Minibinder variants against the OmpA-like domain of Pseudomonas aeruginosa porin F

A phenylalanine set between two aspartates in a loop was the most distinctive residue of this site on the OmpA-like domain of outer membrane porin F, from Pseudomonas aeruginosa. Nothing was measured in the lab: every structure was predicted, and every effect was judged from the computed interface.

The target sequence was: AVAEVVRVQLDVKFDFDKSKVKENSYADIKNLADFMKQYPSTSTTVEGHTDSVGTDAYNQKLSERRANAVRDVLVNEYGVEGGRVNAVGYGESRPVADNATAEGRAINRRVEAEVEAEA

The starting binder, a helical protein of 75 residues, was: SHERAVRITRRLAMKESKRIREIFNKVYEQHKKKGFKSDEQVEAFLRDLYDEAKKYGLPETMSEIMYKTKMELLQ

Predicted structure:
Amino acid sequence: AVAEVVRVQLDVKFDFDKSKVKENSYADIKNLADFMKQYPSTSTTVEGHTDSVGTDAYNQKLSERRANAVRDVLVNEYGVEGGRVNAVGYGESRPVADNATAEGRAINRRVEAEVEAEA
Amino acid sequence: SHERAVRITRRLAMKESKRIREIFNKVYEQHKKKGFKSDEQVEAFLRDLYDEAKKYGLPETMSEIMYKTKMELLQ
């Protein structure tokens, strides 16, 4: 049969000015970790993001802290090998929603990751 | 500039409700002696503005003002 690609995506939300991974996000992170353990040759880059409130320099560091917080859960809580998980921050430079609205800002305060494997 | 960000935020806040103006003035007085010469100083000020507005149920109104400030700075 033709090889099929399977994919898991992660999108973890954060409160304003926080990098703490909320308790209700752990299940989604675990799903990604379980996928990576099932497919041991996979790797991922965890990407941190902010809304547009605050200075660019501050938001770069906040996005890095968010990405590292999620990486730490994957590695330290769920046992994914550290060399398979990179963490980067993009500050406010890659919005996916309208920063002019409270709803859009909440959507932008996020960490994203994606892992693909052949089934 | 750092000081320009604070001046624009002030101007936008002064167009808002009495409560928002009072919040801005209170927090500005707490910070003005230290100044607004670095990213850290401006960020501390903006964070305090947000936190103070949150006490009065207005955190997103203050965030909107900060967003508009940033858009104006980019012009």

Besides that phenylalanine, Phe16, the target site included neighbouring loops and helical residues such as Tyr58 and Arg105. Each design was made by editing the parent, meaning the best binder up to that point.

The first design combined Y67F and K70N in the binder's fourth helix, removing a hydroxyl and a positive charge. The starting binder could not be placed reliably on the target, so the partners of the old residues were unknown. The outcome was no real change in predicted binding, and the edits were dropped. The variant's placement was also uncertain, leaving no contacts to interpret.

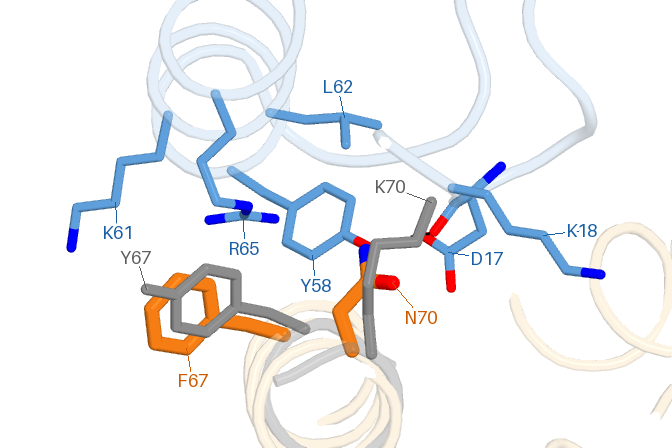
Y67F and K70N, with the old binder laid onto the new pose, old side chains in gray, new ones in orange, and target residues including Asp17, Lys18 and Tyr58 in blue. These views use one predicted model apiece and draw its polar contacts as dashes; the discussion ignores those that don't recur across predictions.

D39K reversed a charge in the third helix, while S63D added an acid to the fourth. Neither old residue had known contacts. Predicted affinity diminished versus the parent, which stayed in place. Without a trustworthy pose, the loss could not be explained or assigned to either edit.

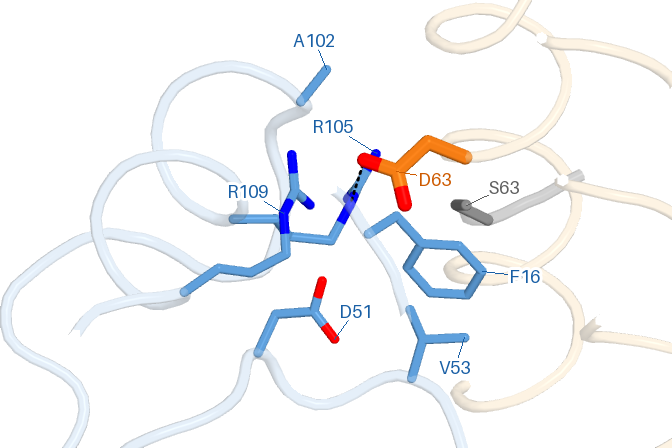
S63D, shown with target residues including Phe16, Arg105 and Arg109.

Y50N exchanged an aromatic ring in the third helix, its partners likewise unknown, for a small amide. Set against the parent, the variant was predicted to be a weaker binder and was discarded. Its position on the target remained unresolved.

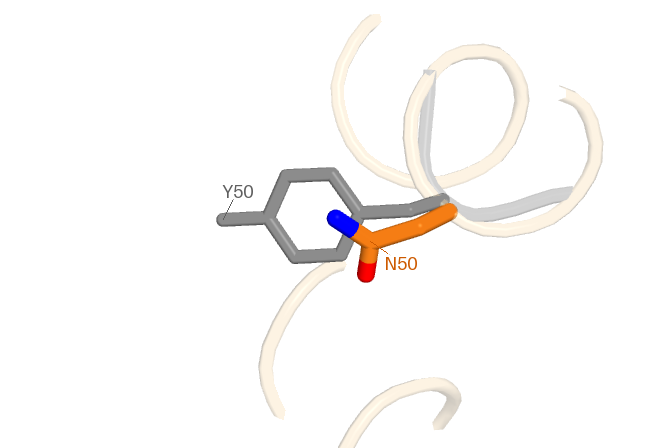
Y50N, with the old binder laid onto the new pose and no target residue near enough to draw.

E43L put a branched hydrophobic side chain in place of a third-helix glutamate with no established contacts. The outcome was a predicted loss of binding, and the parent was kept. No dependable pose emerged, but removing this charge was evidently not sufficient to help.

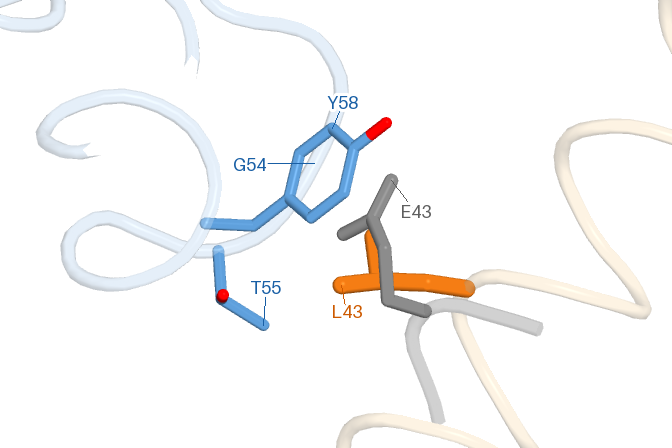
E43L, shown with target Gly54, Thr55 and Tyr58.

D39Y and K70R replaced an acid with an aromatic ring and one basic residue with another, again at positions with unknown partners. Modelled affinity fell below the parent's, and neither edit was kept. The complex was too uncertain to suggest a cause.

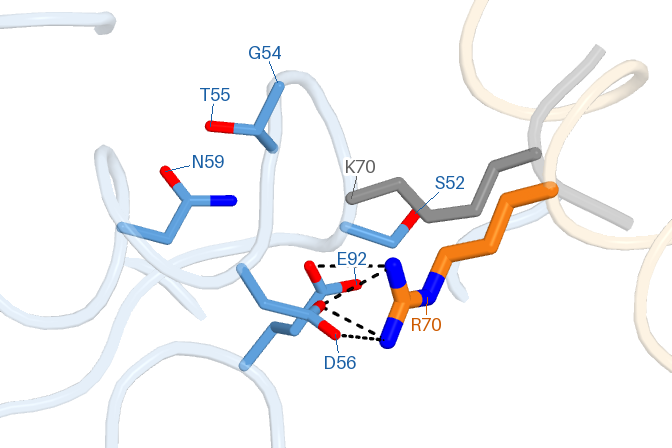
K70R, shown with target residues including Ser52, Gly54 and Glu92.

E43M replaced the binder's Glu43, still without defined contacts, with a flexible, unbranched hydrophobic residue. This variant was predicted to be a far stronger binder and became the parent. The binder now had a well-defined pose, with Met43 lying against target Phe16, Asp17, Gly54 and Tyr58. A glutamate would probably have been poorly tolerated between those rings and next to an aspartate. Since leucine had done worse than glutamate, methionine's reach and flexibility probably mattered along with its lack of charge.

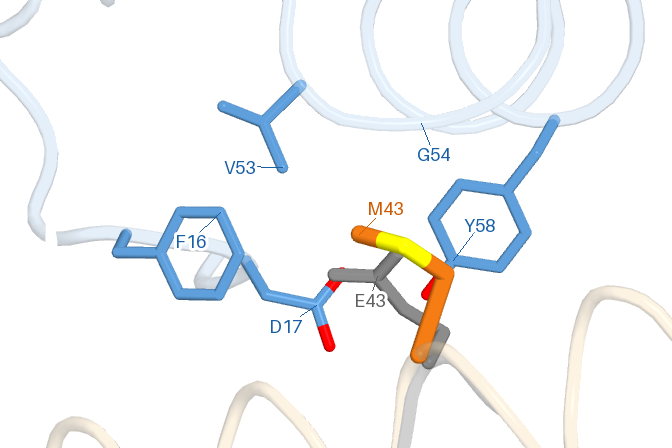
E43M, with the old binder laid onto the new pose, shown with target Phe16, Asp17, Val53, Gly54 and Tyr58.

M66L altered a fourth-helix methionine that rested on target Phe16 and Val53. The outcome was a slight loss of predicted binding, so the parent stood. Leu66 reached Phe16 but not Val53, and a salt bridge between binder Glu40 and target Lys61 also disappeared. In this background, the shorter side chain may have covered the hydrophobic patch less fully.

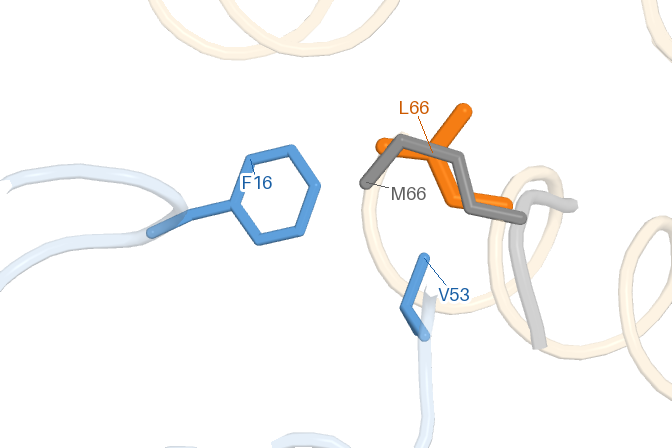
M66L, shown with target Phe16 and Val53.

E60D and E64N shortened two acids in the fourth helix, where Glu60 had touched target Ala102 and Glu64 had formed a salt bridge with target Arg105. Predicted affinity was roughly retained, and the parent was unchanged. Asp60 still met Ala102, and the neutral Asn64 made a hydrogen bond to Arg105. Elsewhere, binder Lys54 lost its salt bridge with target Asp15, while Arg105 lost its backbone hydrogen bond with binder Ser63 and its packing with binder Tyr67. The salt bridge at position 64 therefore appeared dispensable.

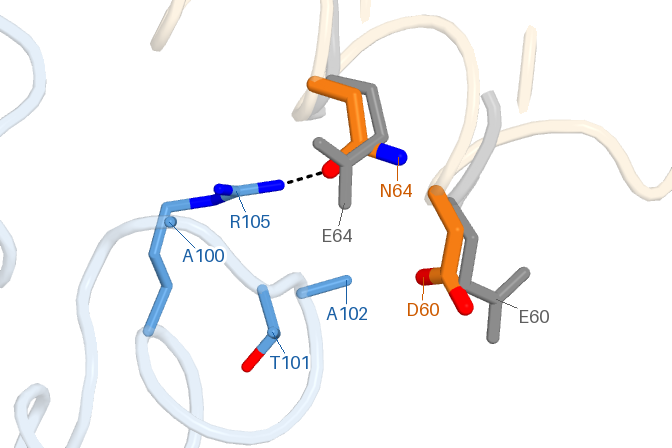
E60D and E64N, shown with target Ala100, Thr101, Ala102 and Arg105.

L46Y enlarged a third-helix leucine that sat against target Phe16. Set against the parent, the variant was modelled as an about equivalent binder and was not adopted. Tyr46 touched both Phe16 and Val53, but binder Met43 drew away from target Gly54, and binder Arg47 no longer lay along target Asp17 and Lys18. The added packing may have been offset by these losses.

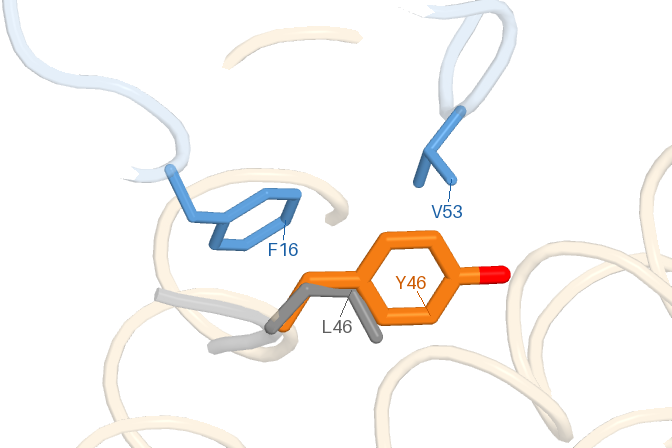
L46Y, shown with target Phe16 and Val53.

E64N and M66L were then combined, changing the glutamate paired with target Arg105 and the methionine on target Phe16 and Val53. The outcome was a slight gain in predicted binding, and both edits joined E43M in the parent. Asn64 hydrogen-bonded to Arg105, and this time Leu66 reached both Phe16 and Val53. Because M66L alone had been slightly unfavorable, E64N appeared to help in its presence, perhaps by letting the helix settle differently. The same asparagine had brought no gain alongside E60D, so its benefit seemed to depend on context.

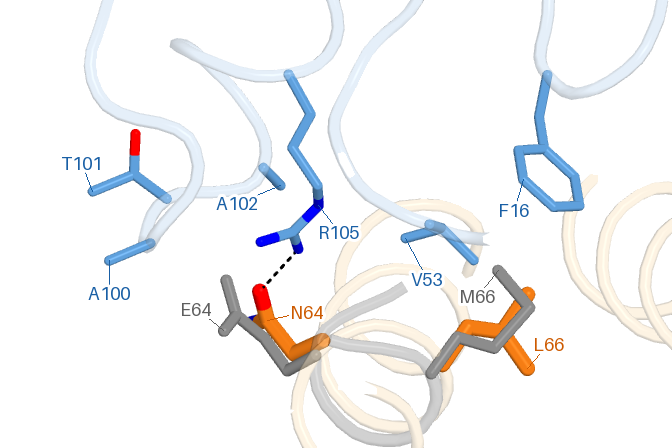
E64N and M66L, shown with target residues including Phe16, Val53 and Arg105.

L46Y was made again on this new parent, where Leu46 still touched target Phe16. Computed affinity improved slightly, and the edit was carried forward. Tyr46 again spanned Phe16 and Val53, now without costing contacts elsewhere. The broader ring probably paid off only when the neighbouring binder residues could keep their own packing.

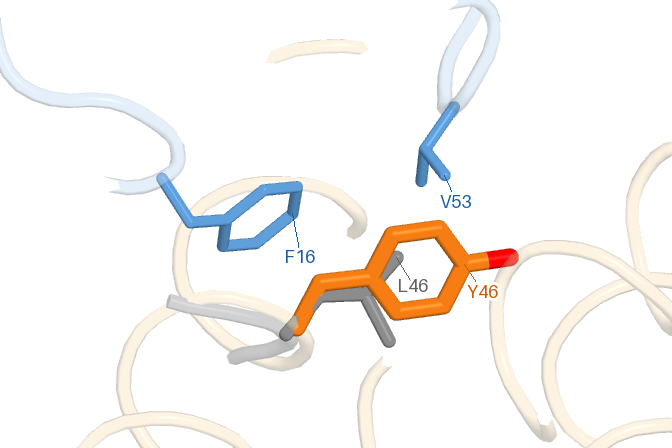
L46Y in the new parent, shown with target Phe16 and Val53.

R47D reversed the charge of a third-helix arginine that lay along target Asp17 and Lys18 and formed a salt bridge with Asp17. The variant was predicted to be a far weaker binder than the parent and was rejected. Asp47 paired with Lys18 but sat close to the negative charge of Asp17. Packing between binder Glu40 and target Tyr58 was lost, as was that between binder Met43 and target Gly54, along with the backbone hydrogen bond between binder Ser63 and target Arg105. Repulsion from Asp17 probably outweighed the new salt bridge and unsettled the wider interface.

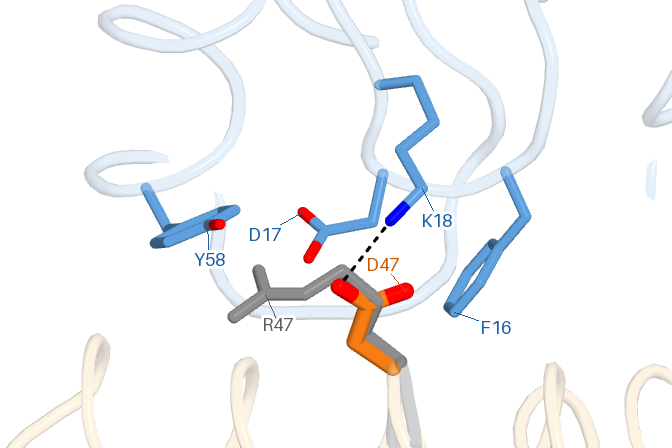
R47D, shown with target Phe16, Asp17, Lys18 and Tyr58.

R47Y replaced the same arginine, the partner of target Asp17 and Lys18, with a large neutral ring. The outcome was a loss of modelled binding, and arginine stayed. Tyr47 touched target Phe16, Asp17 and Lys18 but could not form a salt bridge. Binder Asp51 also lost its pairing with Lys18, and binder Tyr67 came off target Arg105. Extra packing apparently could not substitute for complementary charge.

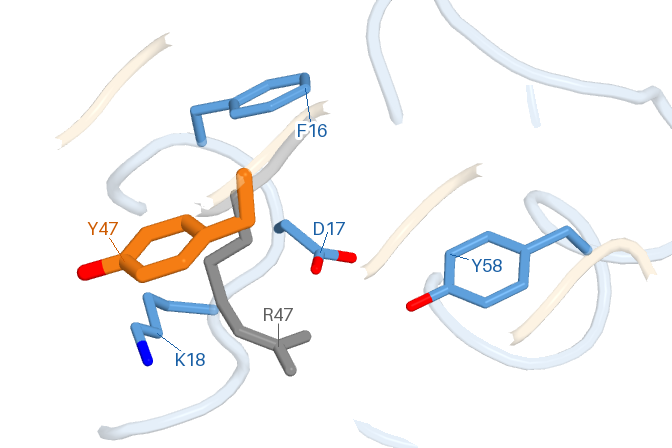
R47Y, shown with target Phe16, Asp17, Lys18 and Tyr58.

R47N and K54H together changed the arginine bridged to target Asp17 and a lysine that only grazed target Asp15. Predicted affinity diminished versus the parent, and both edits were dropped. Asn47 touched Asp17 without a charge pair, and His54 made no consistent contact. Binder Met43 parted from target Gly54, and binder Asp51 lost its bridge to target Lys18. A missing positive charge fitted all the results at position 47, although K54H may have contributed here.

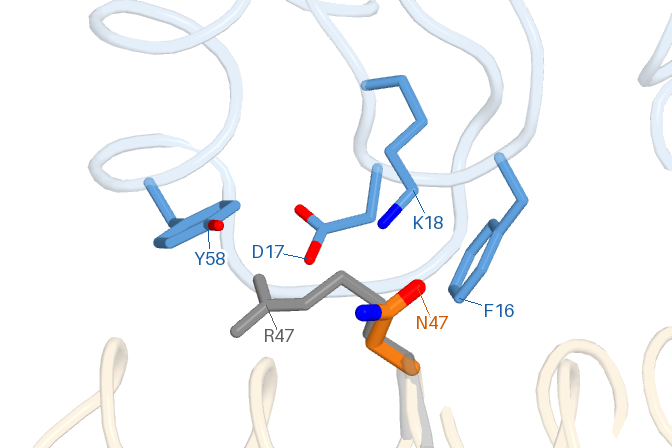
R47N, shown with target Phe16, Asp17, Lys18 and Tyr58.

E40W put a bulky indole in place of a third-helix glutamate that leaned on target Tyr58. Set against the parent, the variant was computed to be a weaker binder and was not kept. Trp40 made only marginal contact with Tyr58, suggesting that the rigid ring could not lie where the slimmer glutamate had.

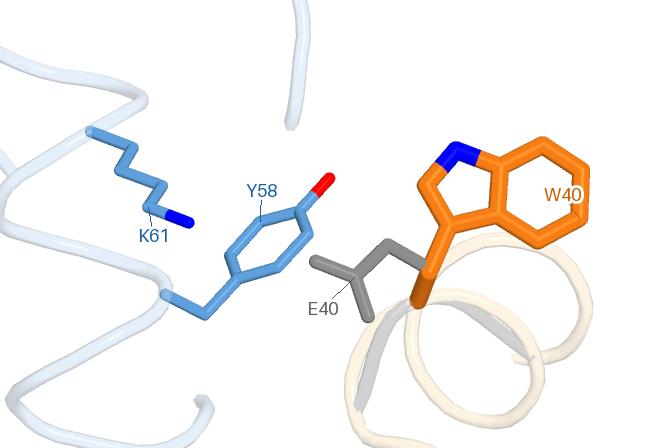
E40W, shown with target Tyr58 and Lys61.

D39I and Y67S edited both contacting helices. Asp39 had hydrogen-bonded to target Thr55 and rested against it and Tyr58, while Tyr67 had covered target Asn99, Ala100 and Arg105. The outcome was a predicted loss of binding, and the parent was retained. Ile39 kept the packing but not the hydrogen bond. Ser67 hydrogen-bonded to Arg105 and the backbone of Asn99, yet packed only against Arg105, and binder Glu40 lost touch with target Tyr58. The missing polar bond, the reduced aromatic surface or both could have been responsible.

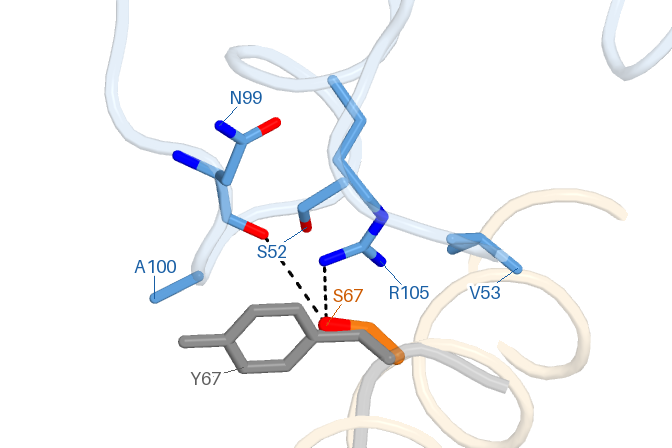
Y67S, shown with target residues including Asn99, Ala100 and Arg105.

The best design overall carried E43M, L46Y, E64N and M66L. It had a confidently modelled interface and was predicted to bind far better than the start.

Its sequence was: SHERAVRITRRLAMKESKRIREIFNKVYEQHKKKGFKSDEQVMAFYRDLYDEAKKYGLPETMSNILYKTKMELLQ

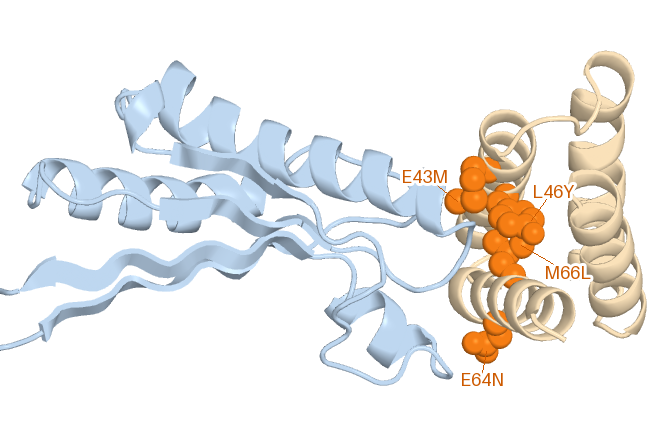
The whole final complex, with the target in pale blue, the binder in pale orange and side chains that differ from the start as orange spheres.

The predictions favored a binder whose third and fourth helices gathered hydrophobic side chains around target Phe16. Methionine at position 43, which also reached target Gly54 and Tyr58, gave the only large gain. Binder Tyr50 lay against Phe16, and binder Tyr46 and Leu66 covered both Phe16 and Val53, although the edits at 46 and 66 had small effects that depended on the rest of the sequence.

Around this core, the models favored matched polar groups, most clearly arginine at binder position 47 facing target Asp17, with binder Asp51 facing target Lys18. Target Arg105 was met by small hydrogen-bonding residues at binder positions 63 and 64 and a tyrosine at 67. Binder Asp39 bonded to target Thr55, and binder Lys70 reached target Glu92 and the backbone of Ser52 and Gly54, though no design isolated either role. The predictions argued against glutamate or leucine at 43, a neutral residue or especially an acid at 47, tryptophan at 40, asparagine at 50, and giving up Asp39 and Tyr67 together.